Client: The target is the copper chaperone PCu(A)C from Leptospira, possibly just one domain of it.

Target sequence: MLRKVNITNLGFLFLIQVNLFVFCHKSNSKTELWTHPVPDVAKTTAVYGEIQNQTESEISILSLKSNHYKRVEFHTMVEDKEGIMRMRKLEFPVSLKPKESIRLERNGTHLMLYDKQNMDGELEISIQYSNGTVKKQVVEKKSL

Starting minibinder: MKKIVKFEFEENGESPMPLYDEELGALVQAFKNKDGIVLIIVTREDGSKSIAKFKTDSRIIEITVN

The two are predicted to dock like this:
Amino acid sequence: MLRKVNITNLGFLFLIQVNLFVFCHKSNSKTELWTHPVPDVAKTTAVYGEIQNQTESEISILSLKSNHYKRVEFHTMVEDKEGIMRMRKLEFPVSLKPKESIRLERNGTHLMLYDKQNMDGELEISIQYSNGTVKKQVVEKKSL
Amino acid sequence: MKKIVKFEFEENGESPMPLYDEELGALVQAFKNKDGIVLIIVTREDGSKSIAKFKTDSRIIEITVN
Repeated sequence: MLRKVNITNLGFLFLIQVNLFVFCHKSNSKTELWTHPVPDVAKTTAVYGEIQNQTESEISILSLKSNHYKRVEFHTMVEDKEGIMRMRKLEFPVSLKPKESIRLERNGTHLMLYDKQNMDGELEISIQYSNGTVKKQVVEKKSL
Repeated sequence: MKKIVKFEFEENGESPMPLYDEELGALVQAFKNKDGIVLIIVTREDGSKSIAKFKTDSRIIEITVN
């Protein structure tokens, strides 16, 4: 007595579902920010992620602010000829072409947050743009 | 594996110097306070942490990570 079960349809449906899911998640780029946890005694932290100009016009970032820290700056990492990693501050304004993104990476351009204050609520960055808008972005935490 | 990480703290104030070493797969965080006390935290991909604490007058630090 031979019974044949067709499992090819289950595999086919699984592949279609996974493919569509991945495609949909990558259809739009957005501003996303994250940080590594720091010890409670630390008065500073760094923020990574991506800031995108989602408009059809060139705009500039005029300032950055945080609810948890007194000062927010753009920095970049540079390695000198002796292999020493150093930070360099970047000045405002920072211009973004239509749809352009700034990638904020470990060992690269990133945000530095200085002079910790009240830590109530979620960590936020407020982005002030040249077109008069202010975007508040929640910063997620990542362990590694 | 053994890696040497060299970095400079900012001239004035307390600052983290978060470094990610792709070869080690490890995050190196360094914090220096106004008294010259340095805290180093190495976090590895398995979540394990190594911690070192020492005092120095130097702005340039060399760390060996194993």

Consultant: Nothing here is measured; all structures and effects on binding are model predictions.

Client: Would I regret ordering a binder with tyrosine 20 to lysine, isoleucine 41 to tryptophan and isoleucine 60 to methionine?

Consultant: Probably; predicted binding gets far worse. In the starting design, Tyr20 in strand 2 rests against the target's Arg106 and Leu144, and its backbone hydrogen-bonds to Asn107. Ile41 in strand 4 meets the target's Pro39, and Ile60 in strand 6 its Ile84. The variant has no reliable pose, and the blame can't be divided among the changes.

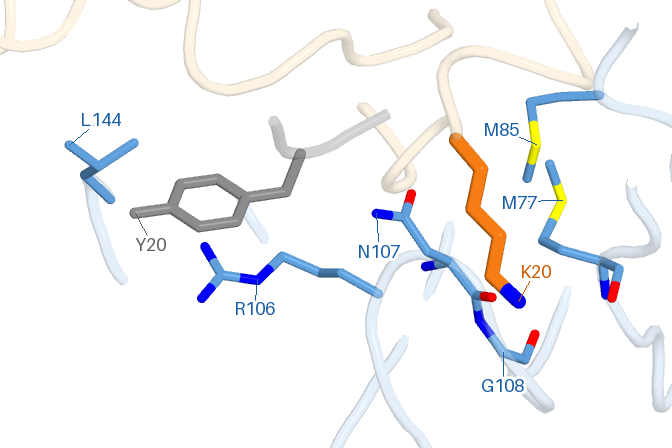
Tyrosine 20 to lysine, overlaid on the earlier pose near the target's Arg106, Asn107 and Leu144, with the old side chain gray, the new one orange and target residues blue. Only one of the repeated predictions is pictured each time, with dashes for its possible hydrogen bonds; the description keeps to bonds found in a majority of the models.

Client: Classify the effect of tyrosine 20 to arginine alone: is binding increased, decreased or unchanged?

Consultant: Greatly decreased, in the prediction. Again no dependable pose emerges. Plausibly the ring's packing is missed, and a positive charge is unwelcome beside the target's Arg106.

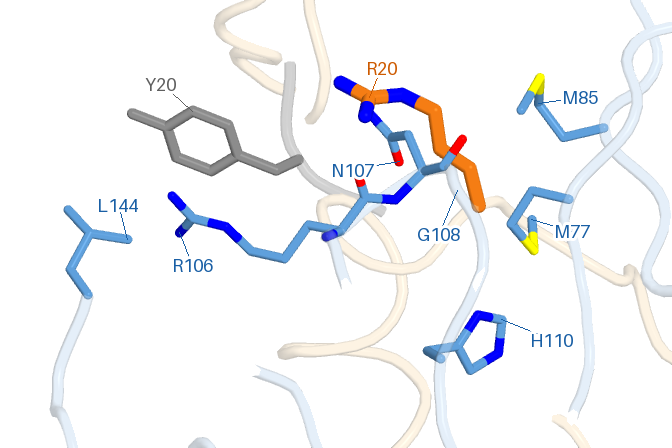
Tyrosine 20 to arginine, overlaid on the earlier pose near the target's Arg106, Asn107 and Leu144.

Client: Would phenylalanine 7 to isoleucine with glutamate 14 to aspartate be preferred over the running best?

Consultant: No, the running best, still the starting design, is predicted to bind far better. Phe7 in strand 1 lies against the target's Met85, while Glu14, in a loop, only grazes its Lys43, Thr44 and Tyr114. Neither replacement keeps a steady contact, the pose shifts, and the binder's Leu19 also leaves Met85. I suspect the lost ring, since aromatics pack well against methionine, but neither change is isolated.

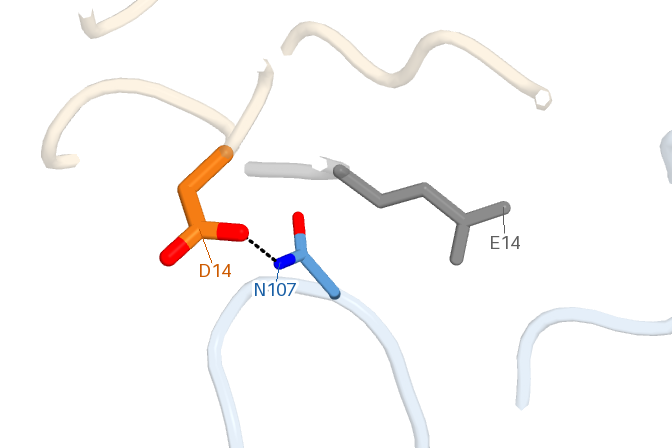
Glutamate 14 to aspartate, with the old binder overlaid on the new pose and the target's Asn107 drawn.

Client: What are glutamate 10 to proline and proline 18 to glutamate likely to do to binding?

Consultant: Likely enhance it, so this becomes the running best. In the binder's loop, Pro10 keeps Glu10's contact with the target's Met87 but gives up packing and a hydrogen bond with Tyr114. In strand 2, Pro18 only brushes the target, whereas Glu18 lies against its His36 and Tyr48 and hydrogen-bonds to the latter. That bond may help, or proline may usefully stiffen the loop; the pair shares the credit.

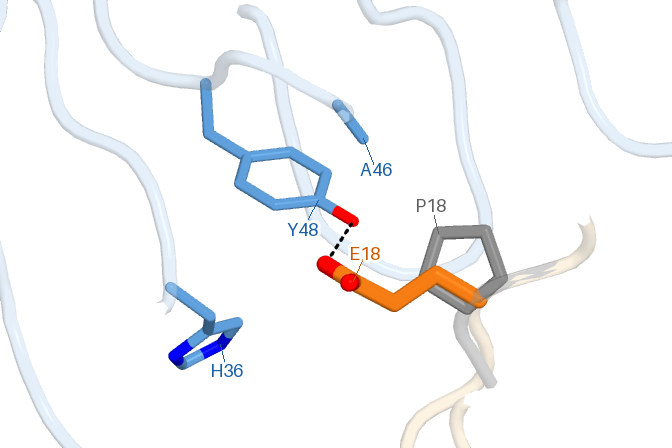
Proline 18 to glutamate near the target's His36, Ala46 and Tyr48, with the old binder overlaid on the new pose.

Client: Determine whether binding rises after isoleucine 60 to glutamate.

Consultant: Yes, it is predicted to rise, and the change is carried forward. In the running best, Ile60 packs against the target's Leu2 and Ile84, with backbone hydrogen bonds to Met1 and Arg3. Glu60 trades these for a salt bridge with the target's Arg86, the likeliest source of the gain. Other contacts move too: the binder's Glu11 pairs with the target's Arg71, its Glu14 comes near the like-charged Asp115, and its Leu19 leaves Met77.

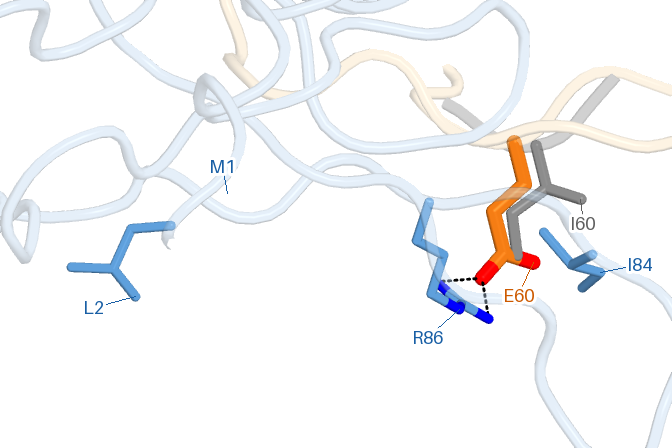
Isoleucine 60 to glutamate, with the target's Met1, Leu2, Ile84 and Arg86.

Client: With glutamate 11 to aspartate, serine 15 to threonine and proline 16 to methionine, does it hold the target as well as before?

Consultant: Yes, and even better by prediction, making this the running best. The shorter Asp11, in the loop, loses the salt bridge to the target's Arg71. In strand 2, Thr15 makes a backbone hydrogen bond to the target's Thr44, where serine had no steady contact. Met16 keeps proline's contacts with the target's Thr44 and Met112, exchanging Tyr114 for Thr45. The binder's Leu19 also regains Met77, and its Glu14 moves away from Asp115. Threonine and methionine both suit a strand better than proline does, which may help seat this stretch, though no change is isolated.

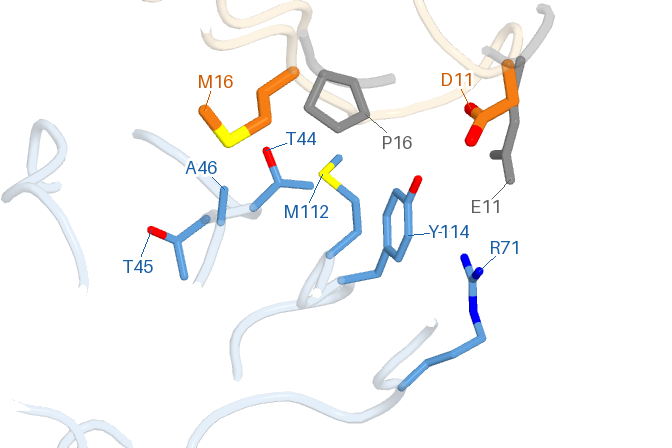
Proline 16 to methionine and glutamate 11 to aspartate, with the target's Thr44, Thr45, Arg71, Met112 and Tyr114.

Client: Would I regret ordering leucine 19 to methionine with glycine 25 to glutamine?

Consultant: Probably; modelled binding gets far worse. Leu19 in strand 2 sits against the target's Met77 and Met85, but Met19 only skims Met85 and Asn107. Gln25 in strand 3 loses glycine's faint touch on the target's Leu144. The pose shifts, costing the binder its Thr15 hydrogen bond and Tyr20's contact with Leu144. Branched leucine may fit better, or the strand may need glycine's flexibility.

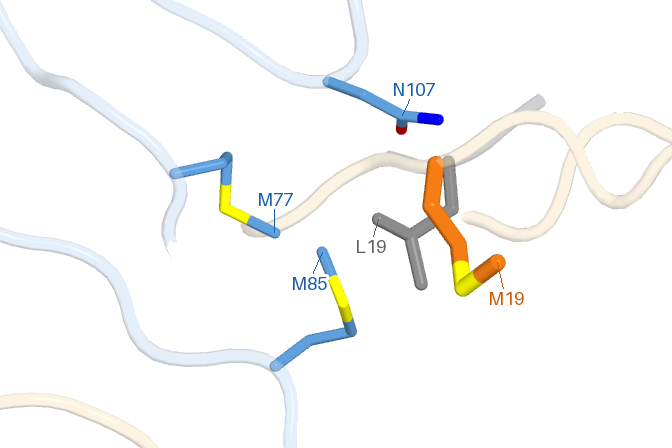
Leucine 19 to methionine, with the target's Met77, Met85 and Asn107.

Client: How would you classify the effect of phenylalanine 7 to arginine with threonine 15 to tryptophan?

Consultant: Predicted binding is greatly decreased. No trustworthy pose remains to show new contacts. Arginine puts a charge where the ring covered the target's Met85, and tryptophan adds bulk where the binder's backbone meets the target's Thr44. Either could be responsible.

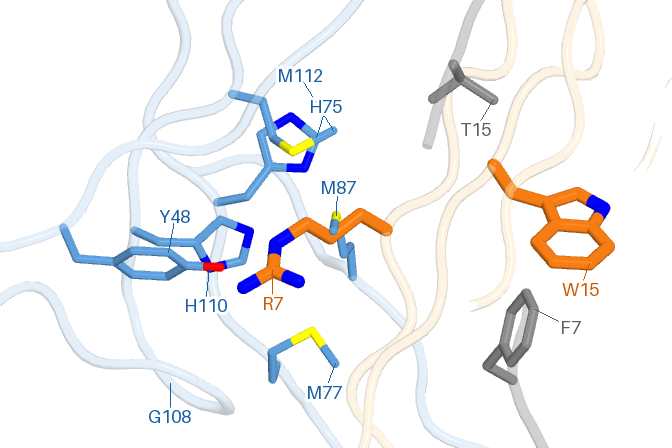
Phenylalanine 7 to arginine and threonine 15 to tryptophan, overlaid on the earlier pose near the target's Tyr48, Met77, Met87 and Met112.

Client: Would methionine 17 to lysine, phenylalanine 31 to methionine and glutamate 60 to leucine be preferred over the running best?

Consultant: No, the running best is expected to bind far better. Its Met17 in strand 2 packs against the target's Met77 and Met87, a greasy setting for lysine. Its Phe31 in strand 3 covers the target's Val38, Pro39 and Ala42, and leucine cannot replace Glu60's salt bridge. The variant has no convincing pose, so these remain suspicions.

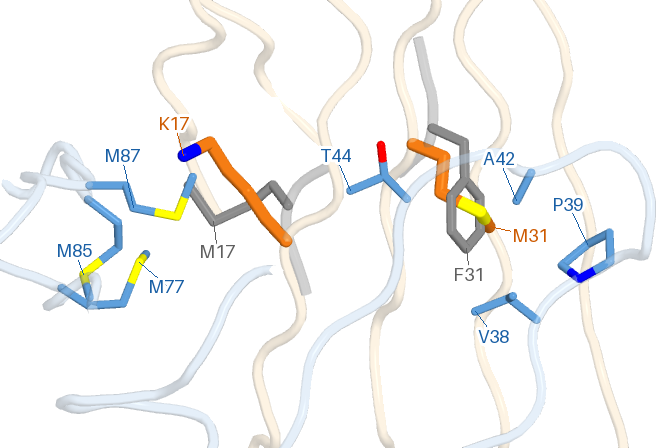
Phenylalanine 31 to methionine and methionine 17 to lysine, with the target's Val38, Pro39, Ala42, Met77 and Met87.

Client: What's methionine 16 to phenylalanine likely to do to binding?

Consultant: Likely diminish it. Phe16 keeps methionine's contacts with the target's Thr44, Thr45 and Met112 and adds Ala46, but the neighboring Thr15 loses its hydrogen bond to Thr44. The rigid ring may nudge the strand out of place, so touching more of the target need not help.

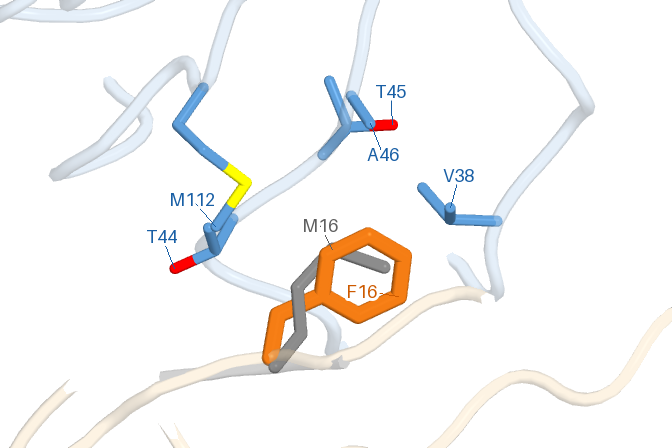
Methionine 16 to phenylalanine near the target's Thr44, Thr45, Ala46 and Met112, with the old binder overlaid on the new pose.

Client: Determine whether binding rises after tyrosine 20 to alanine, leucine 27 to histidine and leucine 39 to phenylalanine.

Consultant: No, it is predicted to fall. Ala20 retains the contacts with the target's Arg106 and Asn107 but cannot reach Leu144. In strand 3, Leu27 packs against the target's His36 and Leu144; His27 keeps Leu144 but exchanges His36 for Arg106, with a hydrogen bond. The binder's Glu18 loses His36 too. Position 39 in strand 4 only grazes the target either way. Lost packing may outweigh the new bond.

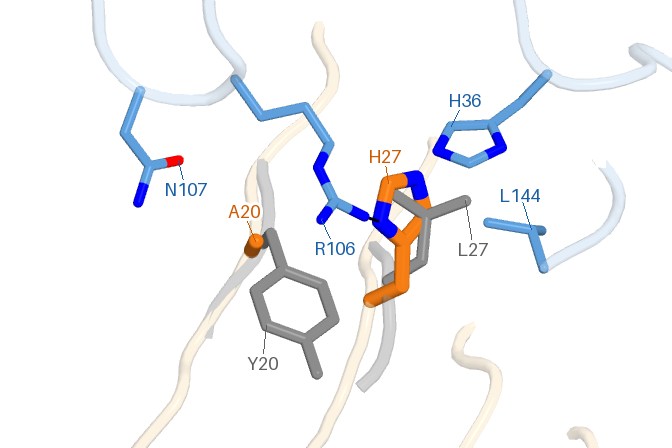
Tyrosine 20 to alanine and leucine 27 to histidine, with the target's His36, Arg106, Asn107 and Leu144.

Client: Does a variant with glutamate 18 to proline and isoleucine 41 to leucine still hold on as well?

Consultant: Yes, about as well in the model, so the running best stays. Pro18 gives up the target's His36 and Tyr48 but settles against Ala46, Met87 and Met112, while Leu41 still meets its Pro39. The binder's backbone bond to the target's Thr44 passes from Thr15 to Glu14. Nonpolar packing may compensate, and Glu18's hydrogen bond appears dispensable.

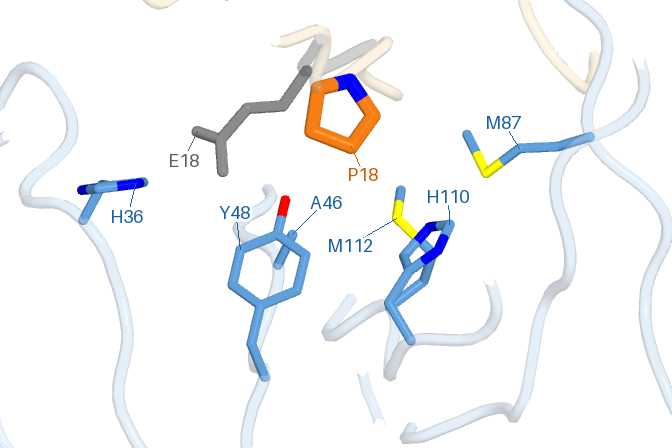
Glutamate 18 to proline, with the target's His36, Ala46, Tyr48, Met87 and Met112.

Client: Would I regret ordering tyrosine 20 to arginine on the current running best?

Consultant: Probably; predicted binding gets worse, though less drastically than in the starting design. This time a pose survives. Arg20 keeps the backbone bond to the target's Asn107 but loses Leu144 and lies against the like-charged Arg106. That supports the earlier inference of lost packing plus repulsion.

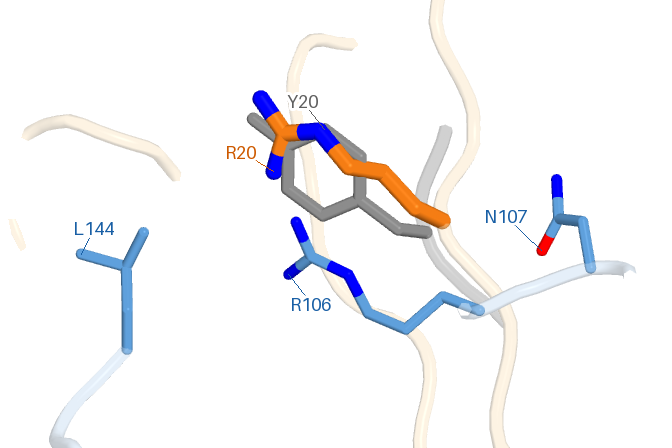
Tyrosine 20 to arginine, with the target's Arg106, Asn107 and Leu144.

Client: Classify the effect of glutamate 23 to aspartate with lysine 53 to threonine.

Consultant: Essentially unchanged, by prediction, and neither is kept. Binder positions 23, in a loop, and 53, in strand 5, make no steady target contact before or after, which probably explains the tolerance.

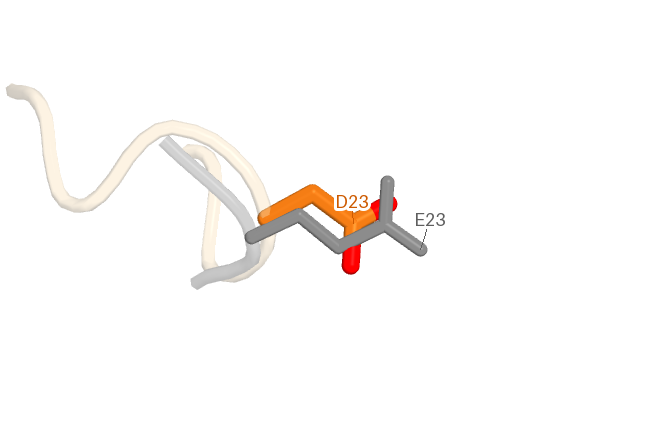
Glutamate 23 to aspartate, with no target residue close enough to draw.

Client: Would methionine 16 to arginine, leucine 27 to aspartate and leucine 39 to valine be preferred over the running best?

Consultant: No, the running best is predicted to bind better. Arg16 keeps methionine's contacts, adding the target's Ala46 and a hydrogen bond to its Tyr48. Asp27 trades the target's His36 for a salt bridge with Arg106, and Val39 has no steady contact. Meanwhile the binder's Thr15 loses its hydrogen bond and its Tyr20 leaves Leu144. The new polar contacts may not repay those losses and the cost of stripping water from charged groups.

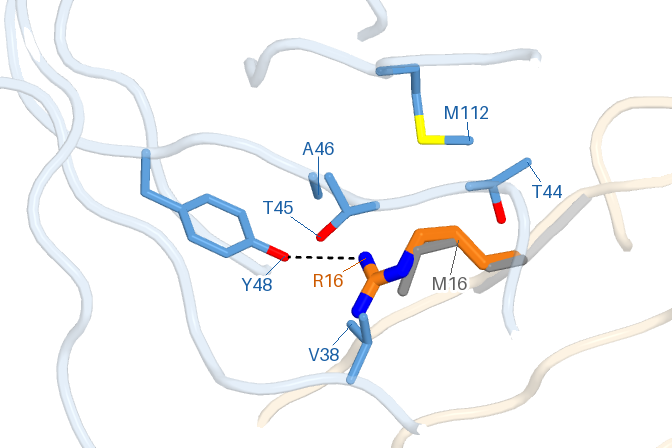
Methionine 16 to arginine, with the target's Thr44, Thr45, Ala46, Tyr48 and Met112.

Client: What are methionine 16 to proline and arginine 59 to lysine likely to do?

Consultant: Likely diminish binding. Loop position 59 has no steady target contact either way, so suspicion falls on Pro16, which keeps the target's Thr44 and Met112 but loses Thr45. The pose shifts: the binder's Thr15 abandons Thr44 for Met87 and Tyr114, and its Phe31 loses Val38. Proline's constrained backbone may seat the strand less well.

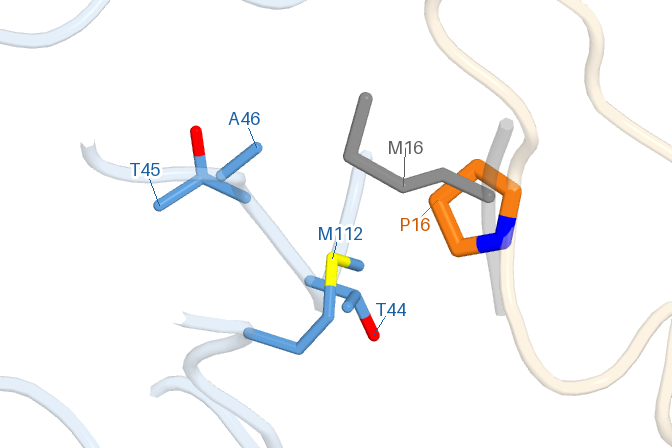
Methionine 16 to proline, with the target's Thr44, Thr45, Ala46 and Met112.

Client: Which design is best overall?

Consultant: The one combining glutamate 10 to proline, glutamate 11 to aspartate, serine 15 to threonine, proline 16 to methionine, proline 18 to glutamate and isoleucine 60 to glutamate. It is predicted to bind far better than the starting design, with a confidently modelled interface.

Its sequence: MKKIVKFEFPDNGETMMELYDEELGALVQAFKNKDGIVLIIVTREDGSKSIAKFKTDSREIEITVN

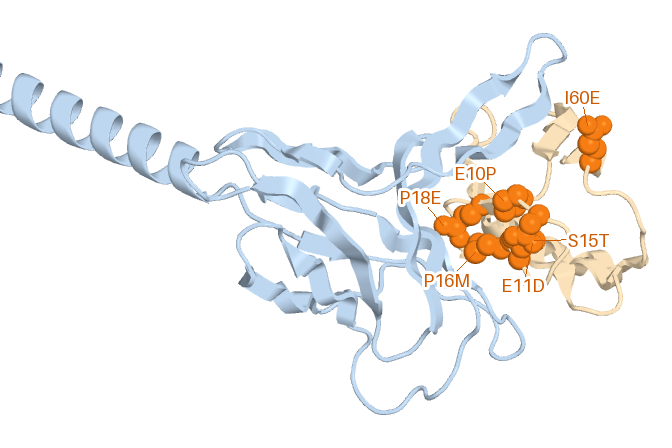
The final complex, with the target pale blue, the binder pale orange and side chains that differ from the start as orange spheres.

Client: What does this target want from a binder?

Consultant: The predictions favor a strand pairing with the target's Met85 through the backbones of binder Lys6 and Glu8, with acidic side chains at 8 and 60 meeting its Arg86. They favor nonpolar Phe7, Met17 and Leu19 over the target's Met77, Met85 and Met87, Phe31 on its Val38 and Pro39, and Leu27 against its His36 and Leu144, although those binder residues change only alongside others.

Single changes support glutamate at binder position 60, tyrosine at 20, and flexible methionine at 16, beside Thr15's backbone bond. Position 18 appears to accept glutamate or proline, and 23 and 53 look tolerant. The predictions argue against positive charge at 20, against phenylalanine and probably arginine or proline at 16, and against giving up nonpolar packing around the target's methionines or Leu144 for extra polar contacts.